A tryptophan, set in a loop between an asparagine and an arginine, was the only aromatic residue in a largely polar site on human HMCES, a protein that shields abasic sites in DNA.

Target sequence: CGRTSCHLPRDVLTRACAYQDRRGQQRLPEWRDPDKYCPSYNKSPQSNSPVLLSRLHFEKDADSSERIIAPMRWGLVPSWFKESDPSKLQFNTTNCRSDTVMEKRSFKVPLGKGRRCVVLADGFYEWQRCQGTNQRQPYFIYFPQIKTEKSGSIGAADSPENWEKVWDNWRLLTMAGIFDCWEPPEGGDVLYSYTIITVDSCKGLSDIHHRMPAILDGEEAVSKWLDFGEVSTQEALKLIHPTENITFHAVSSVVNNSRNNTPECLAPV

Starting nanobody (VHH) sequence: EVQLVESGGRLVRTGGSLRLSCAASGFTFSTWAMGWFRQAPGKEREVVAAISWSGGITWHADFVKGRFTISRDNAKNTVYLQMNSLKPEDTAVYYCAAKSYQFYDSPKEYDYWGQGTQVTVSS

Here is the predicted structure of the unmutated complex.
């Protein structure tokens, strides 16, 4: 997983993340660094995307079931990194394989500190290698959505007003992530950065790509992954598995260029 | 505190029309999706129609499509179900339900429920 869409305006995104705390109270996540949120149909590694994490990471004695939403850098920068420029990291931390997460120091250490997050997106992109050609077919992959009248398929619209209304009821993709906090050696703000945990693809996606993000399907899974105060690393890792509750459609090659930030990136072809 | 109160259910003849209302209080209605569900004797509760928080997107079950129309008035904190061309099969208790953002076709996903209003369609 190396490309996502996360394009909703901040206020809409916040409402989509409504949740209940452990006492059953309806809440919205509280933002940290909201001005760093950069919505786009075409997010790539090193860009910022919103993640959910427990309030307990920021406030002593906070209820660990309460959620913060914050933009973090995609591509985990380990706390022990010594260079002054994160782009000089010599290994790829965009993703973390679930089968080796406890063997890789860059991921094991922050995971042991309870640094679990939920990565938010509209969905993600994968490129299928087509037999008989050198072409790769991009797909947009997302949670199944309830079909609606006059909204048509995702990204397709018979009028501009119907296009924008598709997102009124969009179920955001929720992916399991690990984050870390890096203090630049020359000073400045702490850098928060994340990796997306990956698993073997489910049967439904296996013809597109052999790996998929670890998807947290439903509020129980999301709550358990986030709540490092009440859910151990060992228990949390049981949430990491493929899911068949996923759908997709082919998109045009417009998405191939990561500078393209238009609805065409995810429009069905 | 949170209350959903349905009204408008009554006895009507086959082919008749009826409008159900659901008045909401105790939460910020304009930011919540709403649904109408029904439960006939001996059957499980099923979704009839749903509407997004803004009213811009609606969904209707196939068995009512073309006959029922969901709508909402955010200024009055009310969601409606206009029921036309009623059939005896539409006889059920109709429930209003609220979900904080995204509507679903499963009752398990909804956070708040009304007490229901009886609709009876005579042959």
């Amino acid at each position: 997983c190396g490309r996502t869409s996360c394009h909703l305006p901040r206020d809409v995104l916040t409402r989509a993340c409504a949740y209940q705390d452990r006492r059953g109270q309806q809440r919205l996540p509280e933002w940290r660094d909201p001005d760093k949120y950069c919505p786009s149909y075409n997010k790539s590694p090193q860009s910022n995307s919103p993640v959910l994490l427990s309030r307990l990471h920021f406030e002593k004695d906070a209820d660990s079931s309460e959620r913060i939403i914050a933009p973090m850098r995609w591509g985990l920068v380990p706390s022990w990194f010594k260079e002054s420029d994160p782009s000089k990291l010599q290994f790829n931390t965009t993703n973390c394989r679930s089968d080796t997460v406890m063997e890789k120091r860059s991921f094991k250490v922050p995971l042991g500190k309870g640094r679990r997050c939920v990565v938010l997106a509209d969905g993600f992109y994968e490129w299928q290698r087509c037999q008989g050609t050198n072409q790769r077919q991009p797909y947009f992959i997302y949670f199944p959505q309830i079909k609606t009248e006059k909204s048509g398929s995702i990204g397709a619209a018979d009028s501009p007003e119907n296009w924008e209304k598709v997102w009124d009821n969009w179920r955001l993709l929720t992916m399991a992530g690990i984050f870390d906090c890096w203090e630049p050696p020359e000073g400045g703000d702490v850098l928060y950065s994340y990796t997306i945990i990956t698993v073997d693809s489910c049967k439904g996606l296996s013809d597109i790509h052999h790996r998929m993000p670890a998807i947290l399907d439903g509020e129980e899974a999301v709550s358990k992954w986030l709540d490092f105060g009440e859910v151990s690393t060992q228990e949390a890792l049981k949430l990491i598995h493929p899911t068949e509750n996923i759908t997709f459609h082919a998109v045009s090659s417009v998405v191939n260029n990561s500078r393209n930030n238009t609805p065409e990136c995810l429009a069905p072809v | 505190e949170v209350q959903l109160v349905e009204s408008g259910g009554r006895l009507v003849r086959t082919g008749g029309s009826l409008r159900l209302s659901c008045a909401a209080s105790g939460f910020t209605f304009s930011t919540w999706a709403m649904g109408w569900f029904r439960q006939a004797p001996g059957k499980e509760r099923e979704v009839v129609a749903a509407i997004s928080w803004s009213g811009g997107i609606t969904w209707h079950a196939d068995f009512v499509k073309g006959r029922f129309t969901i709508s909402r008035d955010n200024a009055k904190n009310t969601v409606y179900l206009q029921m036309n061309s009623l059939k005896p099969e539409d006889t059920a208790v109709y429930y209003c339900a609220a979900k904080s953002y995204q509507f679903y076709d499963s009752p398990k996903e909804y956070d708040y429920w009304g007490q229901g209003t009886q609709v009876t369609v005579s042959s």

All structures and all gains or losses in binding were computed, and none was checked by experiment. Numbering ran sequentially along each chain rather than by an antibody scheme. Each mutant was made from, and compared with, the best design so far, called the incumbent.

## Mutant 1

T28D, W59Y and D111N together were predicted to be highly advantageous, and all were kept. The starting nanobody had no reliable placement, but now its Y59 in CDR2 rested against target I146, and its N111 in CDR3 hydrogen-bonded to target Q20. Binder D28 found no lasting partner. A smaller ring and a neutral amide may have suited these spots, although no replacement was tested alone.

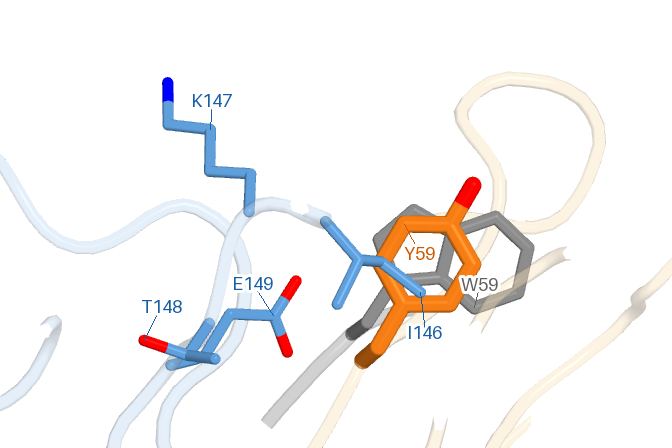
W59Y beside target I146, K147, T148 and E149, with the old side chain gray, the new one orange and target residues blue. Throughout, dashed lines are the polar contacts of just the one model drawn; the text goes by what most predictions agree on, which may be fewer bonds.

## Mutant 2

With W32L, W53D and Y112N, the design came out far behind in the prediction and was dropped. The incumbent's W32 had lain against target Q26, its W53 had met target R15, and its Y112 had hydrogen-bonded to target Q20. The mutant could not be placed with confidence, perhaps because the shorter side chains lacked the reach and flat surfaces of these rings.

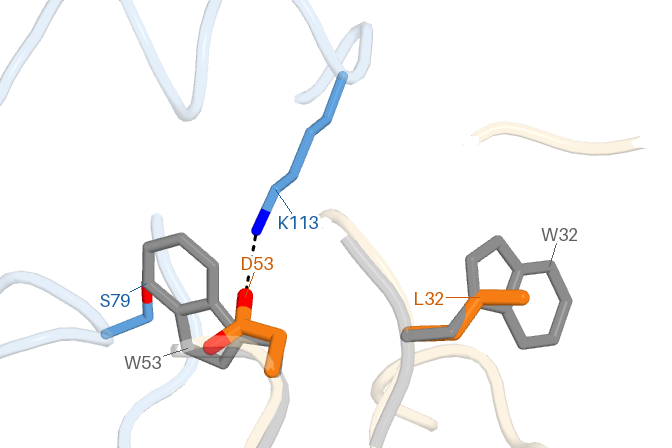
W53D and W32L near target S79 and K113, with the old binder laid onto the new pose.

## Mutant 3

G55H, T58H and F103N were computed to be strongly unfavorable and were discarded. Binder G55 had made a backbone hydrogen bond to target S151, while binder T58 had held target E149 through both backbone and side chain. Binder F103 had covered target I146, T148 and N169. No dependable binding mode remained, possibly through crowding in CDR2, loss of nonpolar surface in CDR3, or both.

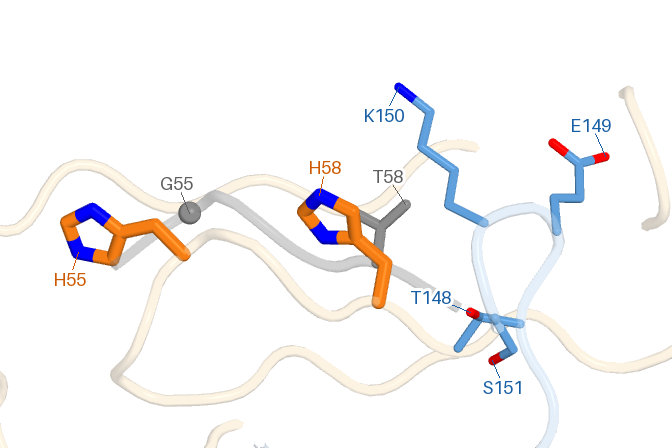
T58H and G55H beside target T148, E149, K150 and S151.

## Mutant 4

The mutant carrying W32Y, S54H and K99H was expected to be a stronger binder and became the incumbent. Its Y32 only grazed target Q26, where tryptophan had packed, and its H54 just reached target D168. Binder position 99 still lacked a steady contact, and hydrogen bonds from binder S100 to target Q26 and binder N111 to target Q20 disappeared. The contacts did not explain the gain.

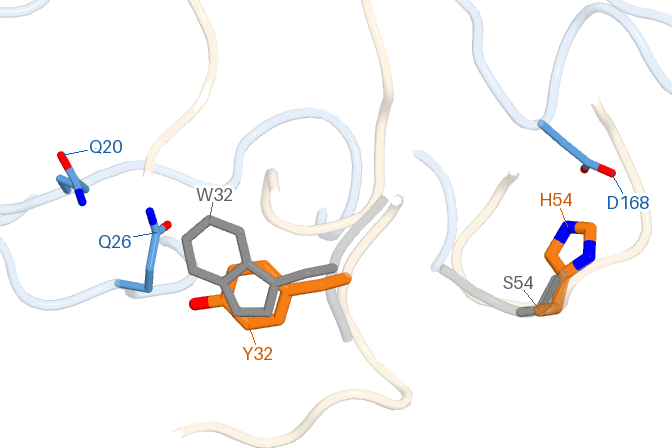
W32Y and S54H with target Q20, Q26 and D168.

## Mutant 5

G55Q, T58R, Y101E and N111D were predicted to be severely damaging, so the incumbent stood. Binder G55, T58 and N111 had hydrogen-bonded to target S151, E149 and Q26, respectively, and binder Y101 had leaned on target R15 and L28. With bulk or charge added at all these positions, the placement became uncertain, and no single cause could be identified.

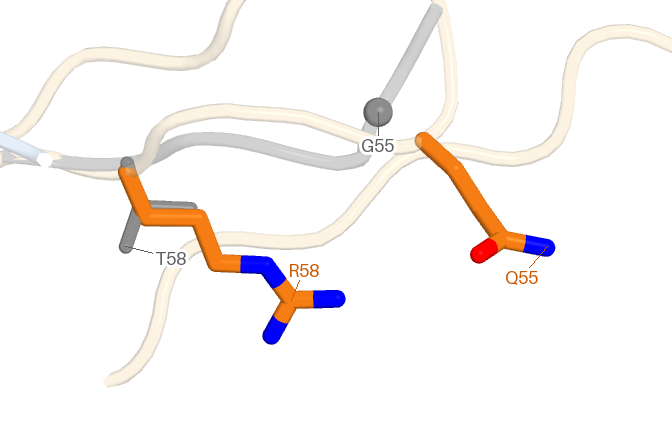
T58R and G55Q, with the old binder laid onto the new pose.

## Mutant 6

Y32S with F103T came out far behind in the prediction and was rejected. Binder Y32 had merely brushed target Q26, whereas binder F103 had nestled among target I146, T148 and N169. A small polar residue at 103 was therefore the likelier reason that no convincing complex emerged.

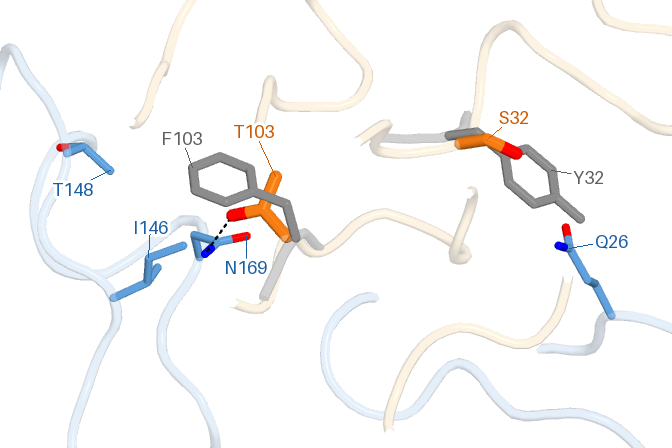
F103T and Y32S with target Q26, I146, T148 and N169.

## Mutant 7

The pair H99R and F103W was computed to be very unfavorable and was not kept. Binder R99 only skimmed target A18. Binder W103 retained contact with target I146 and N169 but lost target T148, and binder T58 lost a hydrogen bond to target E149. Despite new contacts elsewhere with target E164 and Q20, the larger ring may have fitted poorly against this loop.

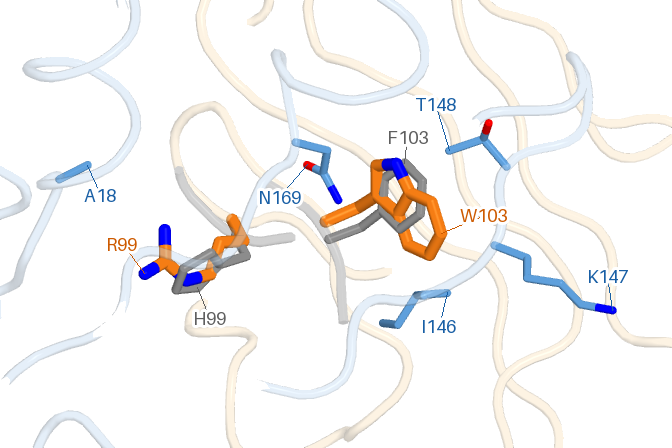
F103W and H99R with target A18, I146, T148 and N169.

## Mutant 8

S52A, H99V, S100P and E109D came out slightly ahead in the prediction and were carried forward. Binder P100 settled against target A18 and Q26, which serine had scarcely reached, while the other replaced positions made no steady contact. Binder Y101 shifted from target L28 to A18, and binder I57 left target K165. Proline may have added nonpolar surface and stiffened CDR3.

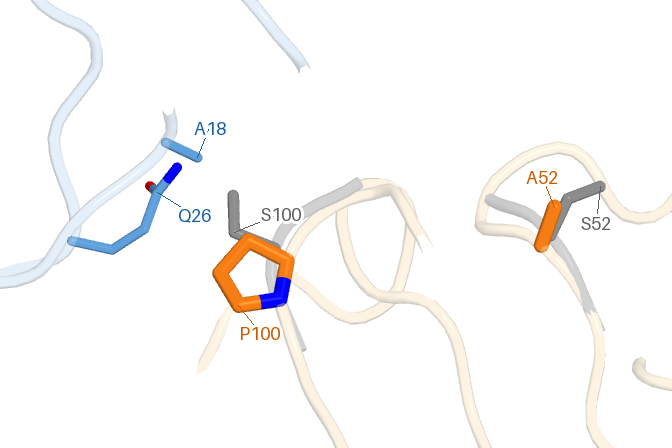
S100P and S52A with target A18 and Q26.

## Mutant 9

G35A and V99R were predicted to be advantageous and entered the incumbent. Neither position touched the target steadily, before or after. However, binder Y32 and H54 gained hydrogen bonds to target Q26 and D168, respectively, and binder I57 regained target K165, suggesting an indirect effect on loop shape. Because arginine at 99 was acceptable here, F103W became the stronger suspect in mutant 7.

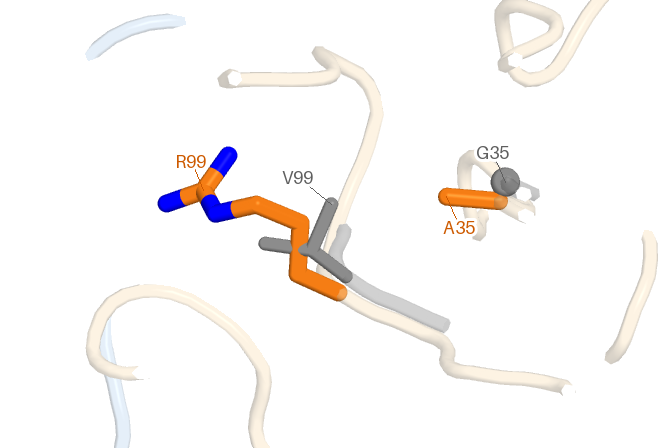
V99R and G35A in the binder.

## Mutant 10

F103I and K108T were predicted to be tolerated, without a gain, and the incumbent stayed. Binder I103 kept the packing against target I146 and T148 and the backbone hydrogen bond to target N169, so an aromatic ring appeared unnecessary. Binder T108 gave up a marginal contact with target D217. Elsewhere, new contacts with target K165 and D168 accompanied lost hydrogen bonds to target Q26 and S151.

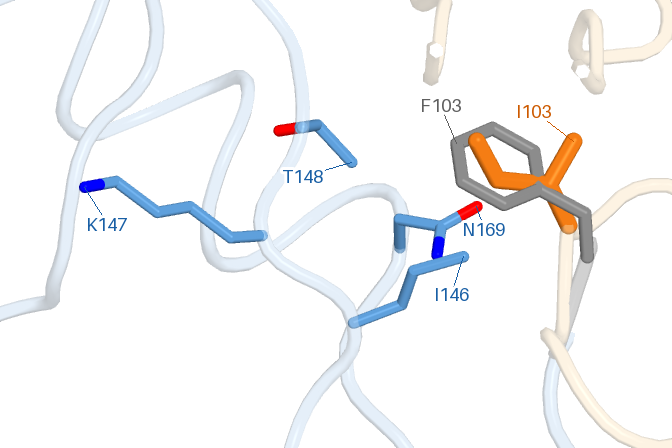
F103I beside target I146, K147, T148 and N169.

## Mutant 11

A35G and Q102M gave what was expected, with some doubt, to be a weaker binder, and neither was kept. The amide of binder Q102 had hydrogen-bonded to the backbone of target D168 and W170. Methionine packed in the same place but could not supply those bonds. Binder Y32 also lost target Q26, and binder Y101 lost target A18, so the reversion at 35 may have contributed.

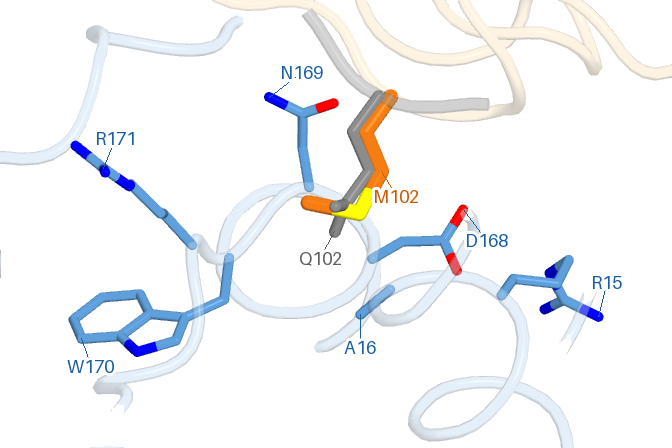
Q102M among target R15, A16, D168, N169, W170 and R171.

## Mutant 12

Y32T and N111Q were computed to be slightly unfavorable and were set aside. Binder Y32 and N111 had hydrogen-bonded to target Q26 and Q20, respectively. Threonine seemed too short to reach, while the longer glutamine touched both target residues without bonding to either. Target E149 also lost a hydrogen bond from binder T58 and a salt bridge with binder K65.

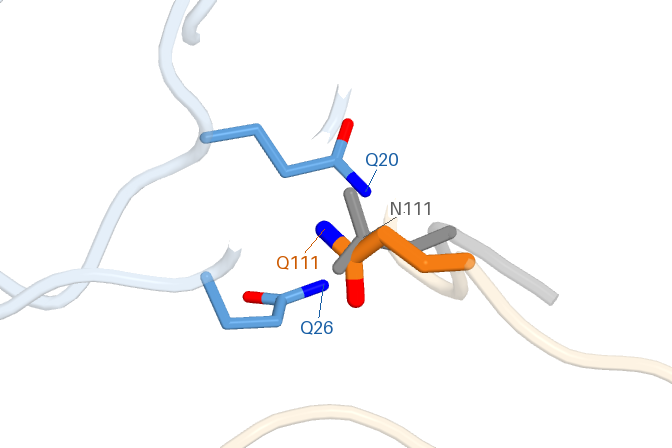
N111Q beside target Q20 and Q26.

## Mutant 13

The combination of A52S, F103I and S106R came out ahead in the prediction and became the incumbent. Binder R106 formed a salt bridge with target D217, where serine had had no partner, although it also approached the like charge of target R171. Binder I103 behaved as before, and binder S52 made no steady contact. Binder Y112 gained a bond to the backbone of target G24, while bonds to target S151 and the salt bridge to target E149 were lost. Since F103I had appeared in a neutral mutant, the arginine was a plausible, though unproven, source of the gain.

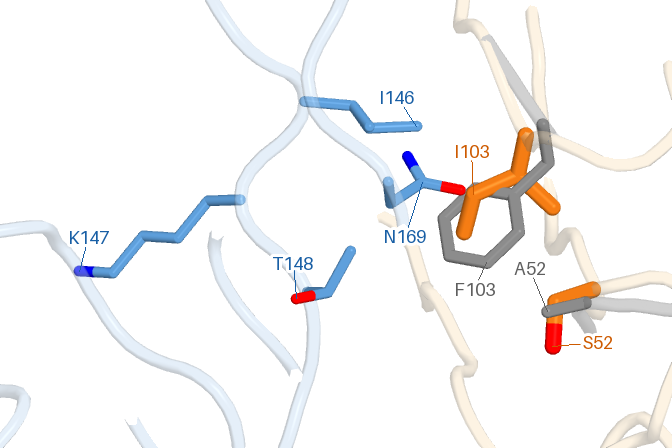
F103I and A52S with target I146, K147, T148 and N169.

## Mutant 14

I103M with D105E came out level in the prediction and was not adopted. Binder M103 traded packing against target T148 for N169 but still covered target I146, which binder position 105 also touched with either acid. Methionine apparently offered enough nonpolar surface, and losing target T148 was evidently not always costly.

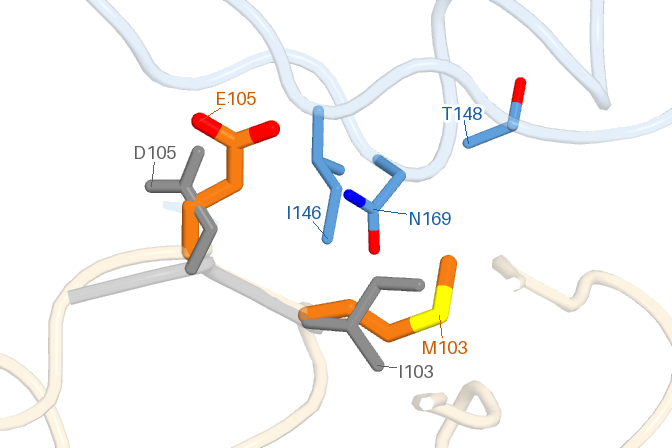
I103M and D105E beside target I146, T148 and N169.

## Mutant 15

Q102N alone was computed to be neutral, leaving glutamine in place. The shorter amide kept the hydrogen bond to the backbone of target D168 but no longer reached target W170 or A16. Contacts shifted both ways around target E149, and a new bond from binder G56 to target S151 may have helped offset the losses.

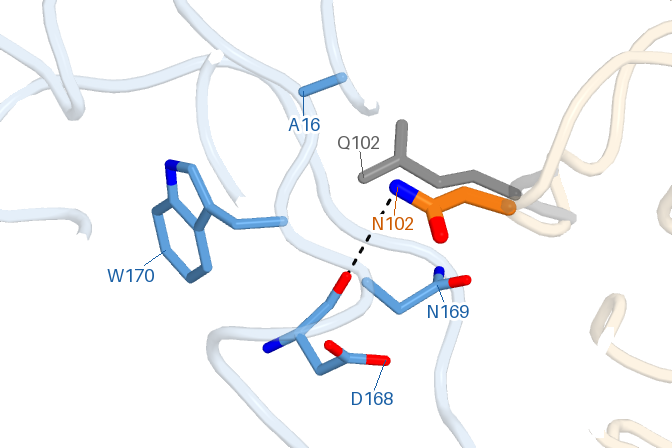
Q102N among target A16, D168, N169 and W170.

## Mutant 16

K108S was predicted to be tolerated but offered no advantage, so the incumbent remained. The binder's lysine had hydrogen-bonded to the backbone of target D217, whereas serine made no lasting contact. That bond seemed to contribute little, as is common for a flexible side chain competing with water.

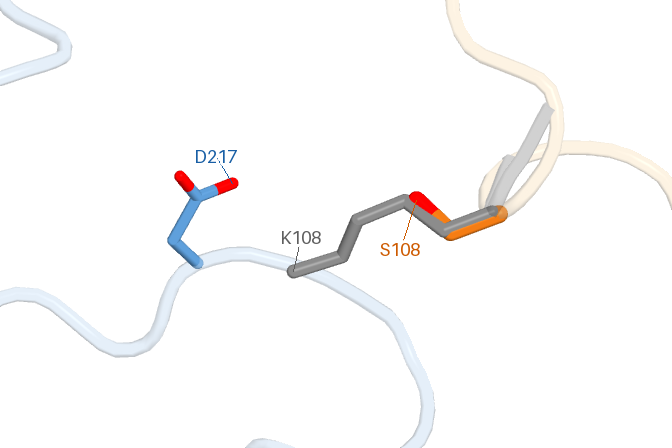
K108S near target D217.

## What the target favored

Mutant 13 was the best design overall and was expected to be a far stronger binder than the start. It carried T28D, W32Y, G35A, S54H, W59Y, K99R, S100P, F103I, S106R, E109D and D111N, and its interface was modelled with confidence.

Final sequence: EVQLVESGGRLVRTGGSLRLSCAASGFDFSTYAMAWFRQAPGKEREVVAAISWHGGITYHADFVKGRFTISRDNAKNTVYLQMNSLKPEDTAVYYCAARPYQIYDRPKDYNYWGQGTQVTVSS

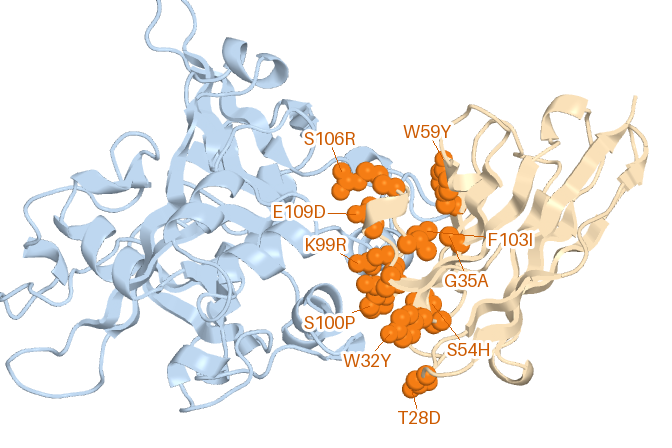
The final complex, with the target pale blue, the binder pale orange and side chains that differ from the start as orange spheres.

The predictions favored an interface led by CDR3. Binder position 103 suited a nonpolar side chain (phenylalanine, isoleucine or methionine) against target I146, and position 102 suited an amide bonded to the backbone of target D168. Binder P100 and Y101 covered target A18, and binder R106 paired with target D217, while the lysine at 108 was dispensable. In and beside CDR2, binder W53 lay against target R15, binder Y59 against target I146, and binder T58 through H60 bonded to target E149. Target Q20 and Q26 appeared to prefer hydrogen-bonding partners of suitable length, here binder Y32, N111 and Y112.

The predictions disfavored mutants with a small polar residue or tryptophan at binder position 103, bulky residues at 55 and 58, or acids in place of the rings at 53 and 101, although each of these was tested only alongside other replacements.